# Point mutations in a nanobody designed against a PadR family transcriptional regulator

The starting design was a 115-residue nanobody (VHH) that sat with its CDR2 and CDR3 loops against a largely helical surface of a PadR family transcriptional regulator from Actinomycetes. All structures were predicted, and every judgement of binding was computed from their interfaces rather than measured.

Target sequence: MEPLGRIGGATVDVLEVLLGSDQPRWGLEIIKLTGRPSGSVYPLLDRLERAGWVTSSWDDDSERRGPRRRMYVLTPDGAREAVKVCAKAAGRAGRRTRSTPATRPEVAR

Starting nanobody: QLQLVESGGGLVQAGGSMRLSCAASRNVEDYTVGWHRQAPGKQRELVAKILLFMAFYADSVKGRFTISRDNTKNTVYLQMNSLKVEDTAVYYCAAELGTVKWDYWGQGTQVTVSS

Backbone model:
């Protein structure tokens, strides 16, 4: 798994959504949950996949009309690294309120 | 391969507290371990999960439930405070490796909250 280098707020938001999810997420769901534009989210997902942080698969529902849904999940290594990234960002933000996914990470102890 | 056994369920009055335990047959430090619940006639829902040092909670339990782990005992806990009748459900422990495919499940423990 490759390091990401520079990590911006949109990347943290995408990682928080994926960490908080209990199912693979359709790219449009990630856009909706983060509140970030598709022009930001899709290139981030692409970069994450190339770096080995996420994988994607097609939701091949032959009964559903319209384009196939590309579903994203963290890899096992990606999930552990995303915890570190998101915890670091939360420390910098000092517990500020942001756009909140349905499940938001907290430091366990 | 990985076995999970829940304990600690039972009957409790509303406003009370209860702690559930999930004993794993081996070290689960690299797993995401989660508590799910299923009330009668409802779909199973994730209540809380823990990965490394970070915990995640459903909005319905945030501030009342705490998930924690003791890696020396291969055990994950769910501390449930300020219990409500709507918390009545069978609670299941499950584990996965970040793929959100919950590969391993316990048998469940009943929690009943009476008014």
């Amino acid at each position: 798994m490759e390091p990401l280098g520079r990590i911006g707020g949109a990347t943290v938001d995408v990682l928080e959504v994926l960490l908080g999810s209990d199912q693979p997420r359709w790219g449009l769901e990630i856009i909706k949950l983060t509140g970030r534009p598709s022009g930001s989210v899709y290139p981030l997902l692409d970069r994450l996949e190339r770096a080995g942080w996420v994988t994607s698969s097609w939701d091949d529902d032959s009964e559903r009309r319209g384009p196939r849904r590309r579903m994203y999940v963290l890899t096992p290594d990606g999930a552990r690294e995303a915890v570190k990234v998101c915890a670091k960002a939360a420390g910098r933000a000092g517990r500020r309120t942001r756009s909140t996914p349905a499940t938001r990470p907290e430091v366990a102890r | 391969q990985l076995q999970l056994v829940e304990s600690g369920g039972g009957l409790v009055q509303a406003g009370g507290s209860m702690r559930l335990s999930c004993a794993a047959s081996r070290n689960v430090e690299d797993y995401t371990v989660g508590w799910h619940r299923q009330a009668p006639g409802k779909q199973r829902e994730l209540v809380a999960k823990i990965l490394l040092f970070m915990a995640f909670y459903a909005d319905s339990v945030k501030g009342r439930f705490t998930i924690s782990r003791d890696n020396t005992k291969n055990t994950v806990y769910l501390q449930m405070n300020s219990l409500k009748v709507e918390d009545t459900a069978v609670y299941y422990c499950a584990a996965e490796l970040g793929t959100v495919k919950w590969d391993y499940w316990g048998q469940g423990t009943q929690v009943t909250v009476s008014s």

Residues are numbered sequentially along each chain, not by an antibody scheme. In CDR2, Leu51, Leu52, Phe53 and Met54 clustered around target Val83 and its helical neighbours. Binder Lys49 hydrogen-bonded to the backbone of target Leu19 and Ser21, with binder Phe56 nearby on Leu19 and Gly20. CDR2 also met the target's C-terminal tail between Thr103 and Ala108. In CDR3, Leu97 rested on target Pro76, and Val100 on the target loop from Asp22 to Pro24. Each round compared a mutant with the parent, the best design up to then.

Round 1. Met54Arg was strongly disfavored by the calculation. The CDR2 methionine had lain against target Val83, Ala87 and Pro105, all nonpolar. With a charged arginine in its place, this variant could not be positioned reliably, leaving no new contacts to interpret.

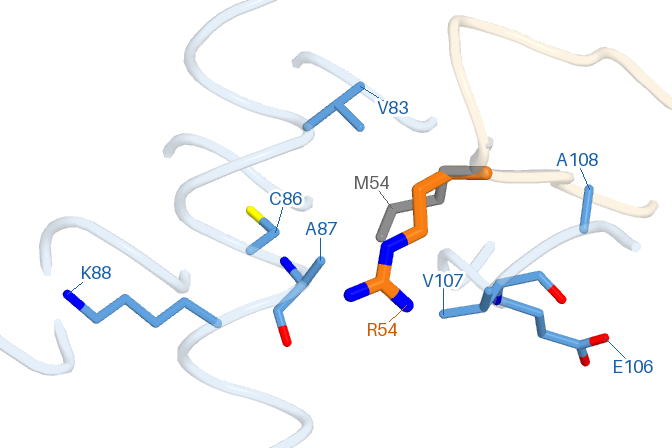
Met54Arg laid onto the parent's pose, with the old side chain in gray, the new one in orange and target residues, including Val83 and Ala87, in blue. Each close-up shows one of several predicted models, with close polar atoms joined by dashes; the text follows the consensus of the predictions, so the two can differ.

Round 2. Phe53Tyr was predicted to be tolerated, scoring about level with the parent, and was not kept. Either ring at this CDR2 position touched target Val83 and Ala87, and the backbone hydrogen bond to target Ala108 persisted. The added hydroxyl gained no evident partner.

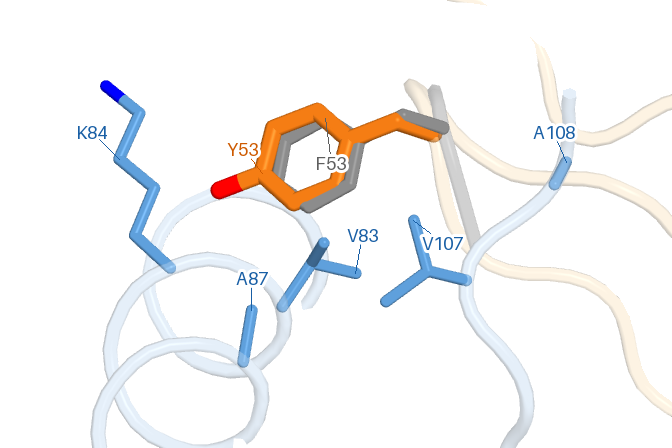
Phe53Tyr with target Val83, Lys84, Ala87 and Ala108.

Round 3. Phe56Val scored far below the parent. The ring had covered target Leu19, Gly20, Thr103 and Pro105, whereas the mutant had no dependable binding mode. A short, branched valine probably could not span the same surface.

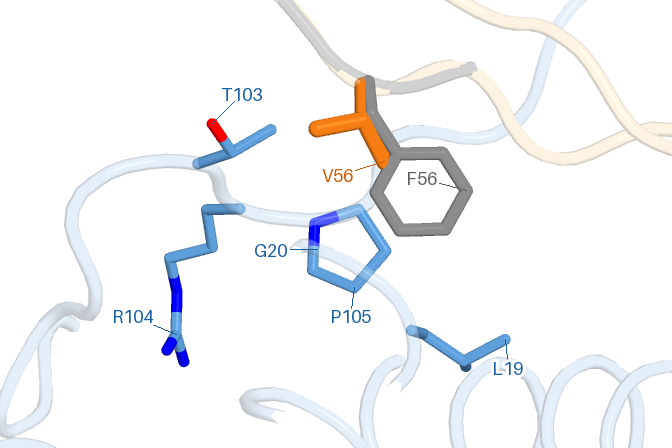
Phe56Val laid onto the parent's pose, with target Leu19, Gly20, Thr103 and Pro105.

Round 4. Lys49Ser was predicted to be severely damaging. The lysine had hydrogen-bonded to the backbone of target Leu19 and Ser21 at the end of a helix, where exposed carbonyls suit a positively charged donor. Serine was probably too short to substitute, and the mutant's placement was uncertain.

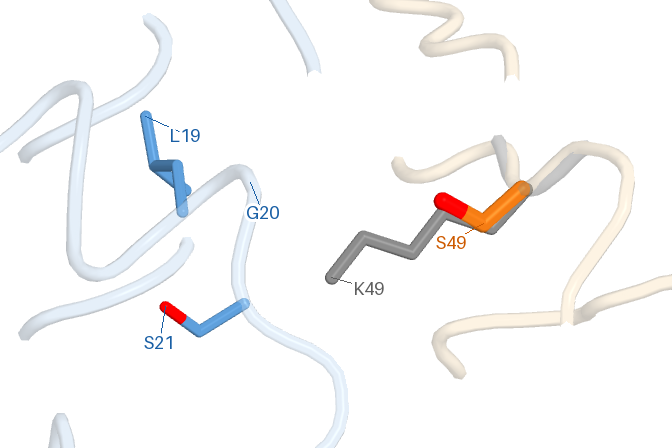
Lys49Ser laid onto the parent's pose, with target Leu19, Gly20 and Ser21.

Round 5. Asp30Tyr, in CDR1, was expected to reduce affinity sharply. The aspartate had only grazed target Arg80, yet the mutant yielded no trustworthy complex. Added bulk or loss of a negative charge near the arginine may have mattered, but so slight a contact did not explain the size of the drop.

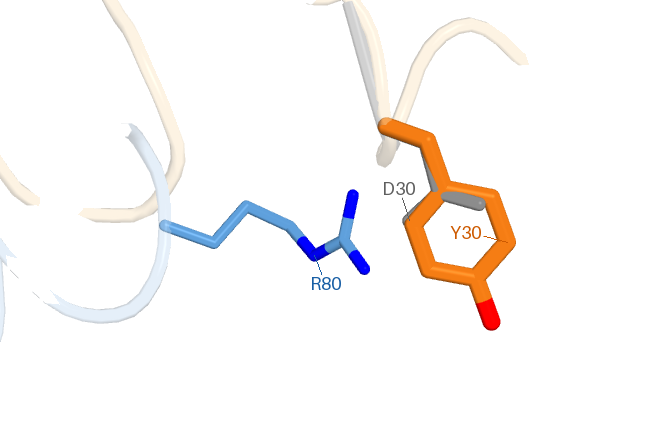
Asp30Tyr laid onto the parent's pose, with target Arg80.

Round 6. Glu96Ser scored above the parent and was carried forward. Neither residue at this CDR3 position made a consistent contact with the target, although binder Asp30 gained a backbone hydrogen bond to target Arg80. The benefit was presumably indirect, perhaps through the shape or charge of the loop.

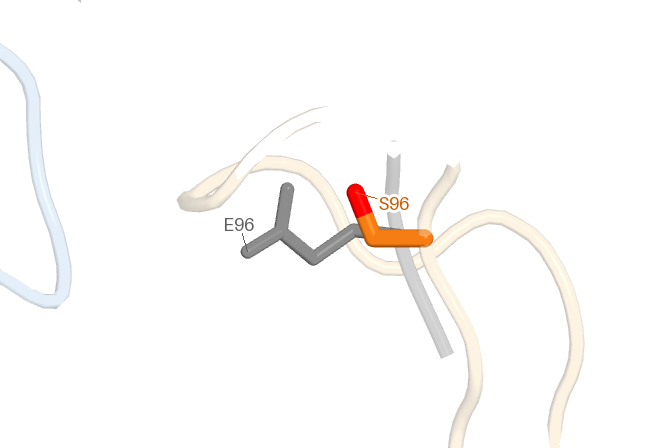
Glu96Ser, with no target residue close enough to be drawn.

Round 7. Leu51Lys was heavily disfavored by the calculation. The CDR2 leucine had rested on target Ala79 and Val83, one helical turn apart, and the lysine variant could not be placed with confidence. The likely cause was the cost of burying a charge against this nonpolar patch.

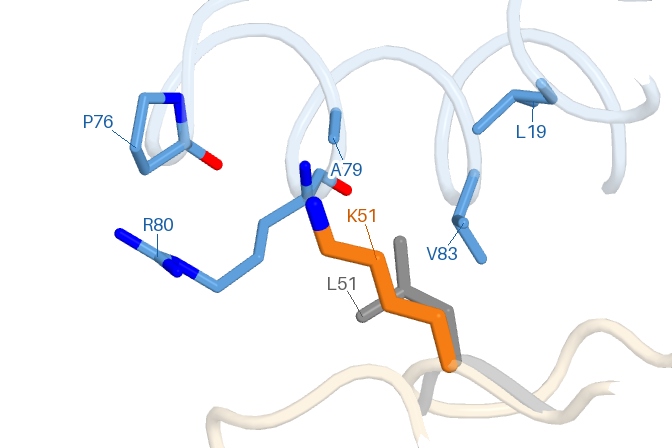
Leu51Lys laid onto the parent's pose, with target Ala79, Arg80 and Val83.

Round 8. Met54Arg, now made in the parent carrying Ser96, was predicted to be advantageous and was retained. Arginine gave up the methionine's contacts with target Ala87 and Pro105, but stayed against Val83 and formed a salt bridge with target Glu16. Its aliphatic stem and charged tip appeared to suit a nonpolar surface bordered by an acid. The same mutation had scored very poorly in round 1, so its computed effect depended on Glu96Ser, for reasons the contacts did not reveal.

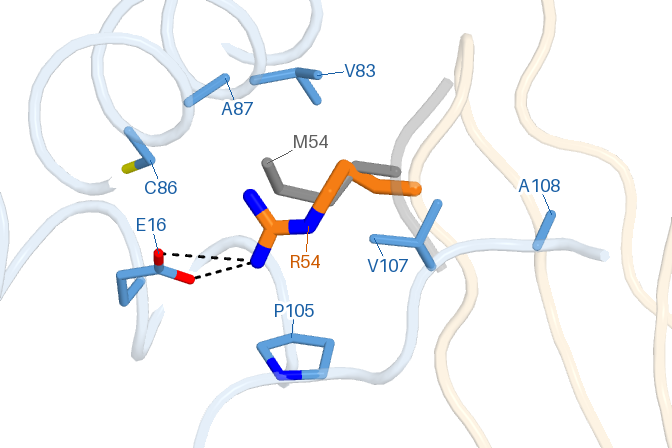
Met54Arg with target Glu16, Val83, Ala87 and Pro105.

Round 9. Phe53Tyr, repeated on the Glu96Ser + Met54Arg parent, was favored by the calculation and carried forward. Tyrosine touched target Val83 and Ala87 as phenylalanine had, but the nanobody shifted and its Leu51 gained contact with target Arg80. The gain, absent in round 2, may have come from this reseating rather than from any bond made by the hydroxyl.

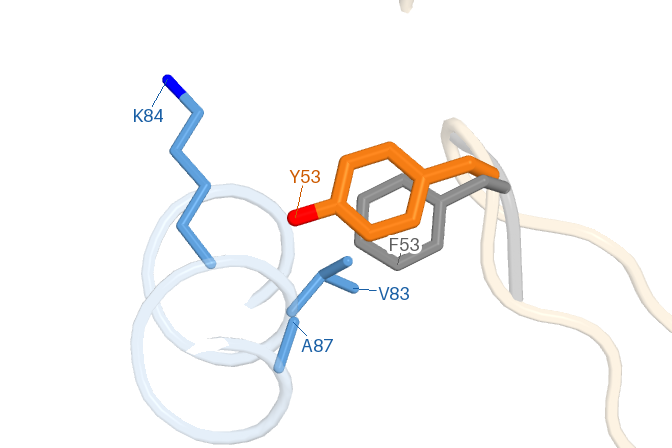
Phe53Tyr with target Val83, Lys84 and Ala87.

Round 10. Val100Tyr scored below the parent. The CDR3 valine by now contacted target Val73 as well as Asp22, Gln23 and Pro24, and tyrosine met the same residues. Binder Leu46, in the framework, lost its contact with target Asp22, suggesting that the larger ring disturbed nearby packing without reaching anything new.

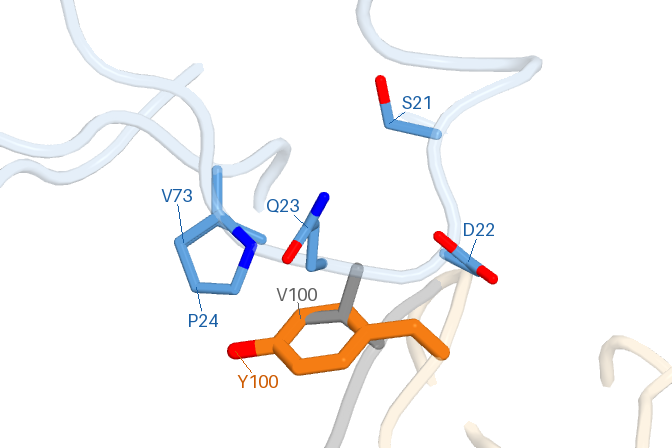
Val100Tyr with target Asp22, Gln23, Pro24 and Val73.

Round 11. Val100Ser was expected to reduce affinity greatly. Serine stayed against target Asp22 and Gln23 but lost Pro24 and Val73, nonpolar partners that probably needed a larger hydrophobic group. The nanobody also moved, and its Leu51 parted from target Arg80.

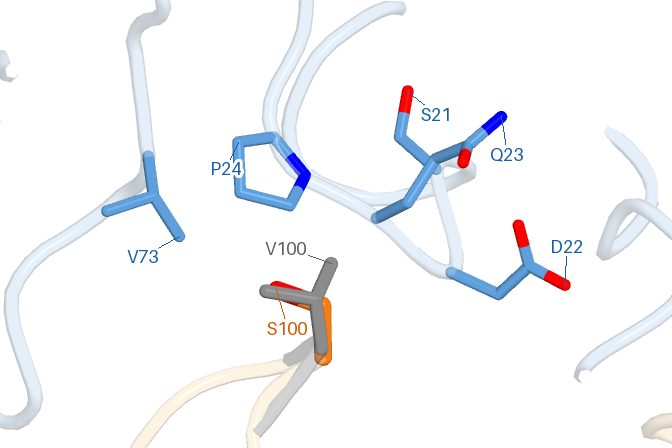
Val100Ser, with the parent laid onto the new pose, beside target Asp22, Gln23, Pro24 and Val73.

Round 12. Thr99Ala was disfavored by the calculation. This CDR3 threonine had lightly brushed target Leu18, Leu19, Ser21, Val73, Leu74 and Ala79. Alanine kept all of these but Val73, while binder Leu51 lost target Arg80. Threonine may have filled the space better despite making only marginal contacts.

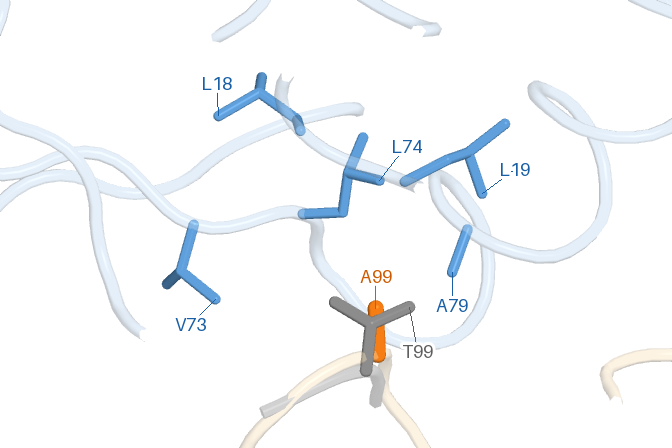
Thr99Ala with target Leu18, Leu19, Val73, Leu74 and Ala79.

Round 13. Arg54His scored far below the parent. Histidine preserved the contact with target Val83 but not the salt bridge to Glu16, consistent with a shorter, mostly uncharged side chain. This pointed to the ion pair as a major part of the arginine's contribution.

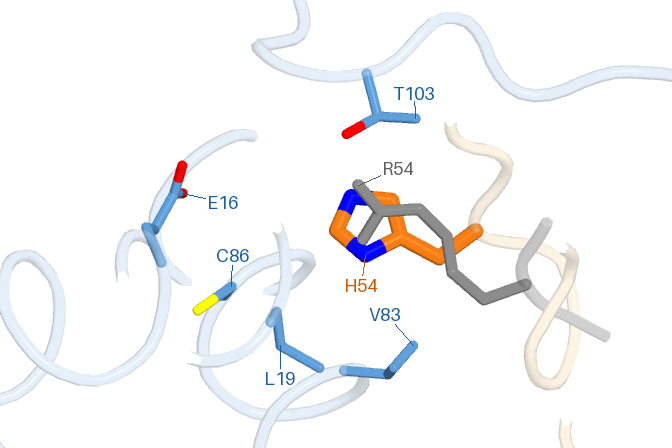
Arg54His with target Glu16, Leu19 and Val83.

Round 14. Leu52Asp was predicted to be highly damaging. Leucine had lain against target Arg80 and Val83, whereas aspartate only skimmed Val83, and binder Leu51 also lost Arg80. No salt bridge formed despite the nearby positive charge, suggesting that the target arginine served here mainly as a packing surface.

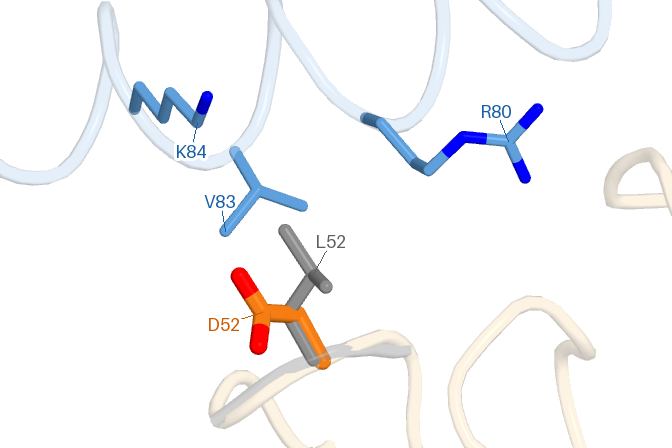
Leu52Asp with target Arg80, Val83 and Lys84.

Round 15. Val100Ala was strongly disfavored by the calculation. Like serine, alanine kept target Asp22 and Gln23 but lost Pro24 and Val73, and binder Leu51 again left target Arg80. Because alanine is nonpolar, insufficient size was a better explanation than polarity for the two results.

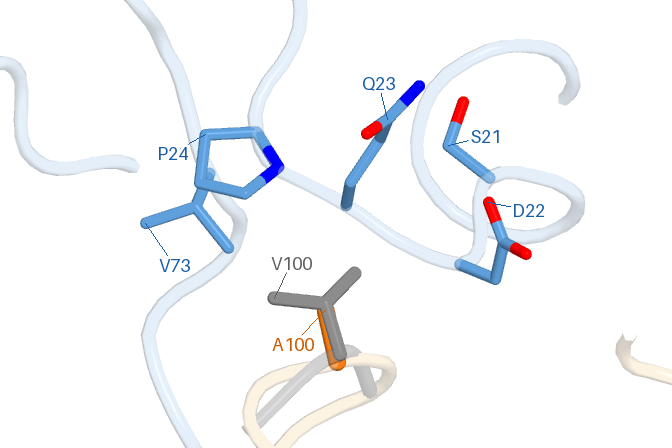
Val100Ala with target Asp22, Gln23, Pro24 and Val73.

Round 16. Leu51Glu was expected to reduce affinity severely. Leucine had contacted target Ala79, Arg80 and Val83, and no reliable arrangement emerged for glutamate. Together with round 7, this suggested that the site needed a hydrophobic side chain and accepted neither charge, even beside an arginine.

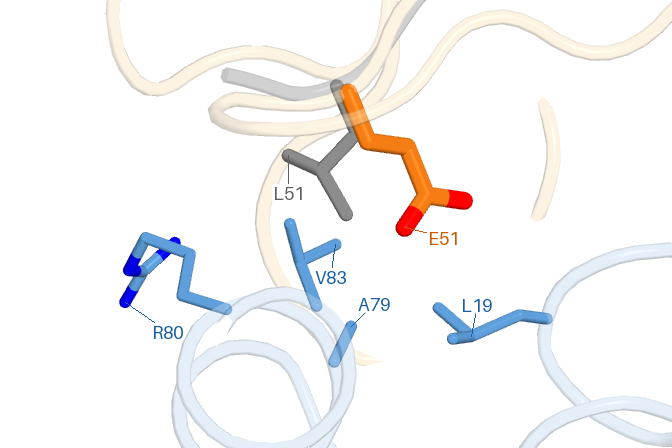
Leu51Glu laid onto the parent's pose, with target Ala79, Arg80 and Val83.

Round 17. Phe56Tyr scored below the parent. Both rings lay on target Leu19 and Gly20, so the contacts did not account for the difference. The hydroxyl may have incurred a desolvation cost without a compensating hydrogen bond.

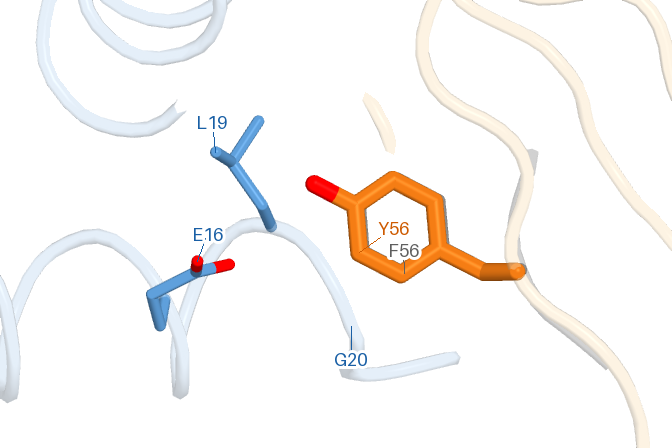
Phe56Tyr with target Glu16, Leu19 and Gly20.

Round 18. Leu97His was predicted to be very damaging. Histidine still touched target Pro76, but the nanobody changed position and its Leu46 lost target Asp22. A flat, polar ring was probably a poorer fit than leucine against the proline and may have altered how CDR3 sat.

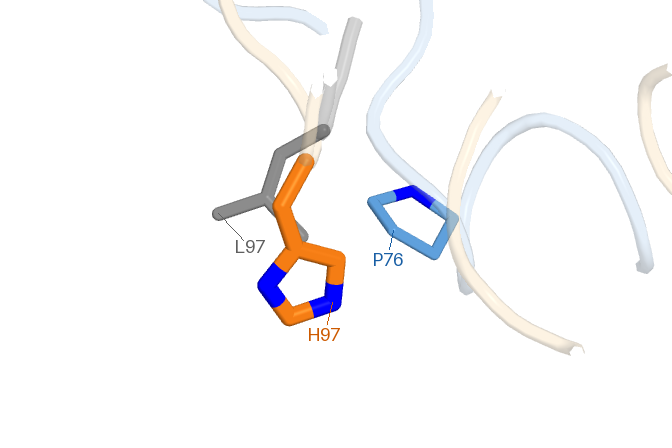
Leu97His, with the parent laid onto the new pose, beside target Pro76.

The best design was Met54Arg + Phe53Tyr + Glu96Ser, obtained in round 9. It scored far above the starting nanobody and had a confidently predicted interface, whose principal contacts no longer included the target's tail.

Final nanobody: QLQLVESGGGLVQAGGSMRLSCAASRNVEDYTVGWHRQAPGKQRELVAKILLYRAFYADSVKGRFTISRDNTKNTVYLQMNSLKVEDTAVYYCAASLGTVKWDYWGQGTQVTVSS

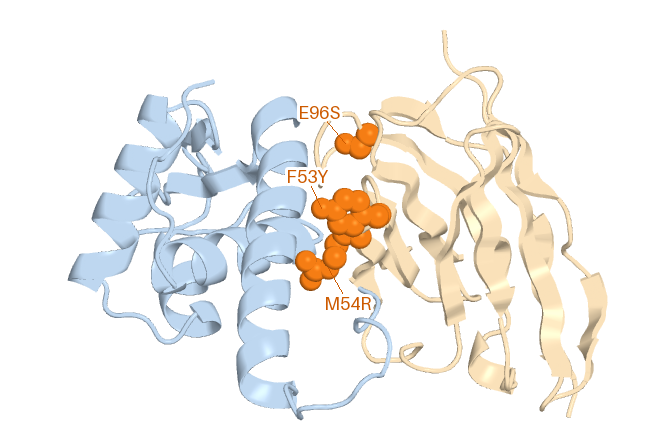
The final complex, with the target in pale blue, the binder in pale orange and the side chains of Tyr53, Arg54 and Ser96 as orange spheres.

Overall, the predictions favored a binder that covered the target helix around Ala79, Arg80, Val83 and Ala87 with leucines at positions 51 and 52 and an aromatic ring at 53. Two positive charges complemented this patch: binder Lys49 reached the backbone of target Leu19 and Ser21, and binder Arg54 paired with target Glu16. Elsewhere, they favored phenylalanine at 56 over target Leu19 and Gly20, leucine at 97 on target Pro76, threonine over alanine at 99, and a medium-sized valine at 100 against target Pro24 and Val73. Context mattered, since Arg54 was favored only with serine at 96, and Tyr53 only once both were present.

The calculations argued against charged replacements for binder Leu51 or Leu52, even acids near target Arg80, and against shortening Lys49, Phe56 or Val100. They also disfavored histidine at 54 or 97 and tyrosine at 30, 56 or 100. The predicted preference was for closely sized nonpolar side chains across the interface, with charges placed where they could reach a specific partner.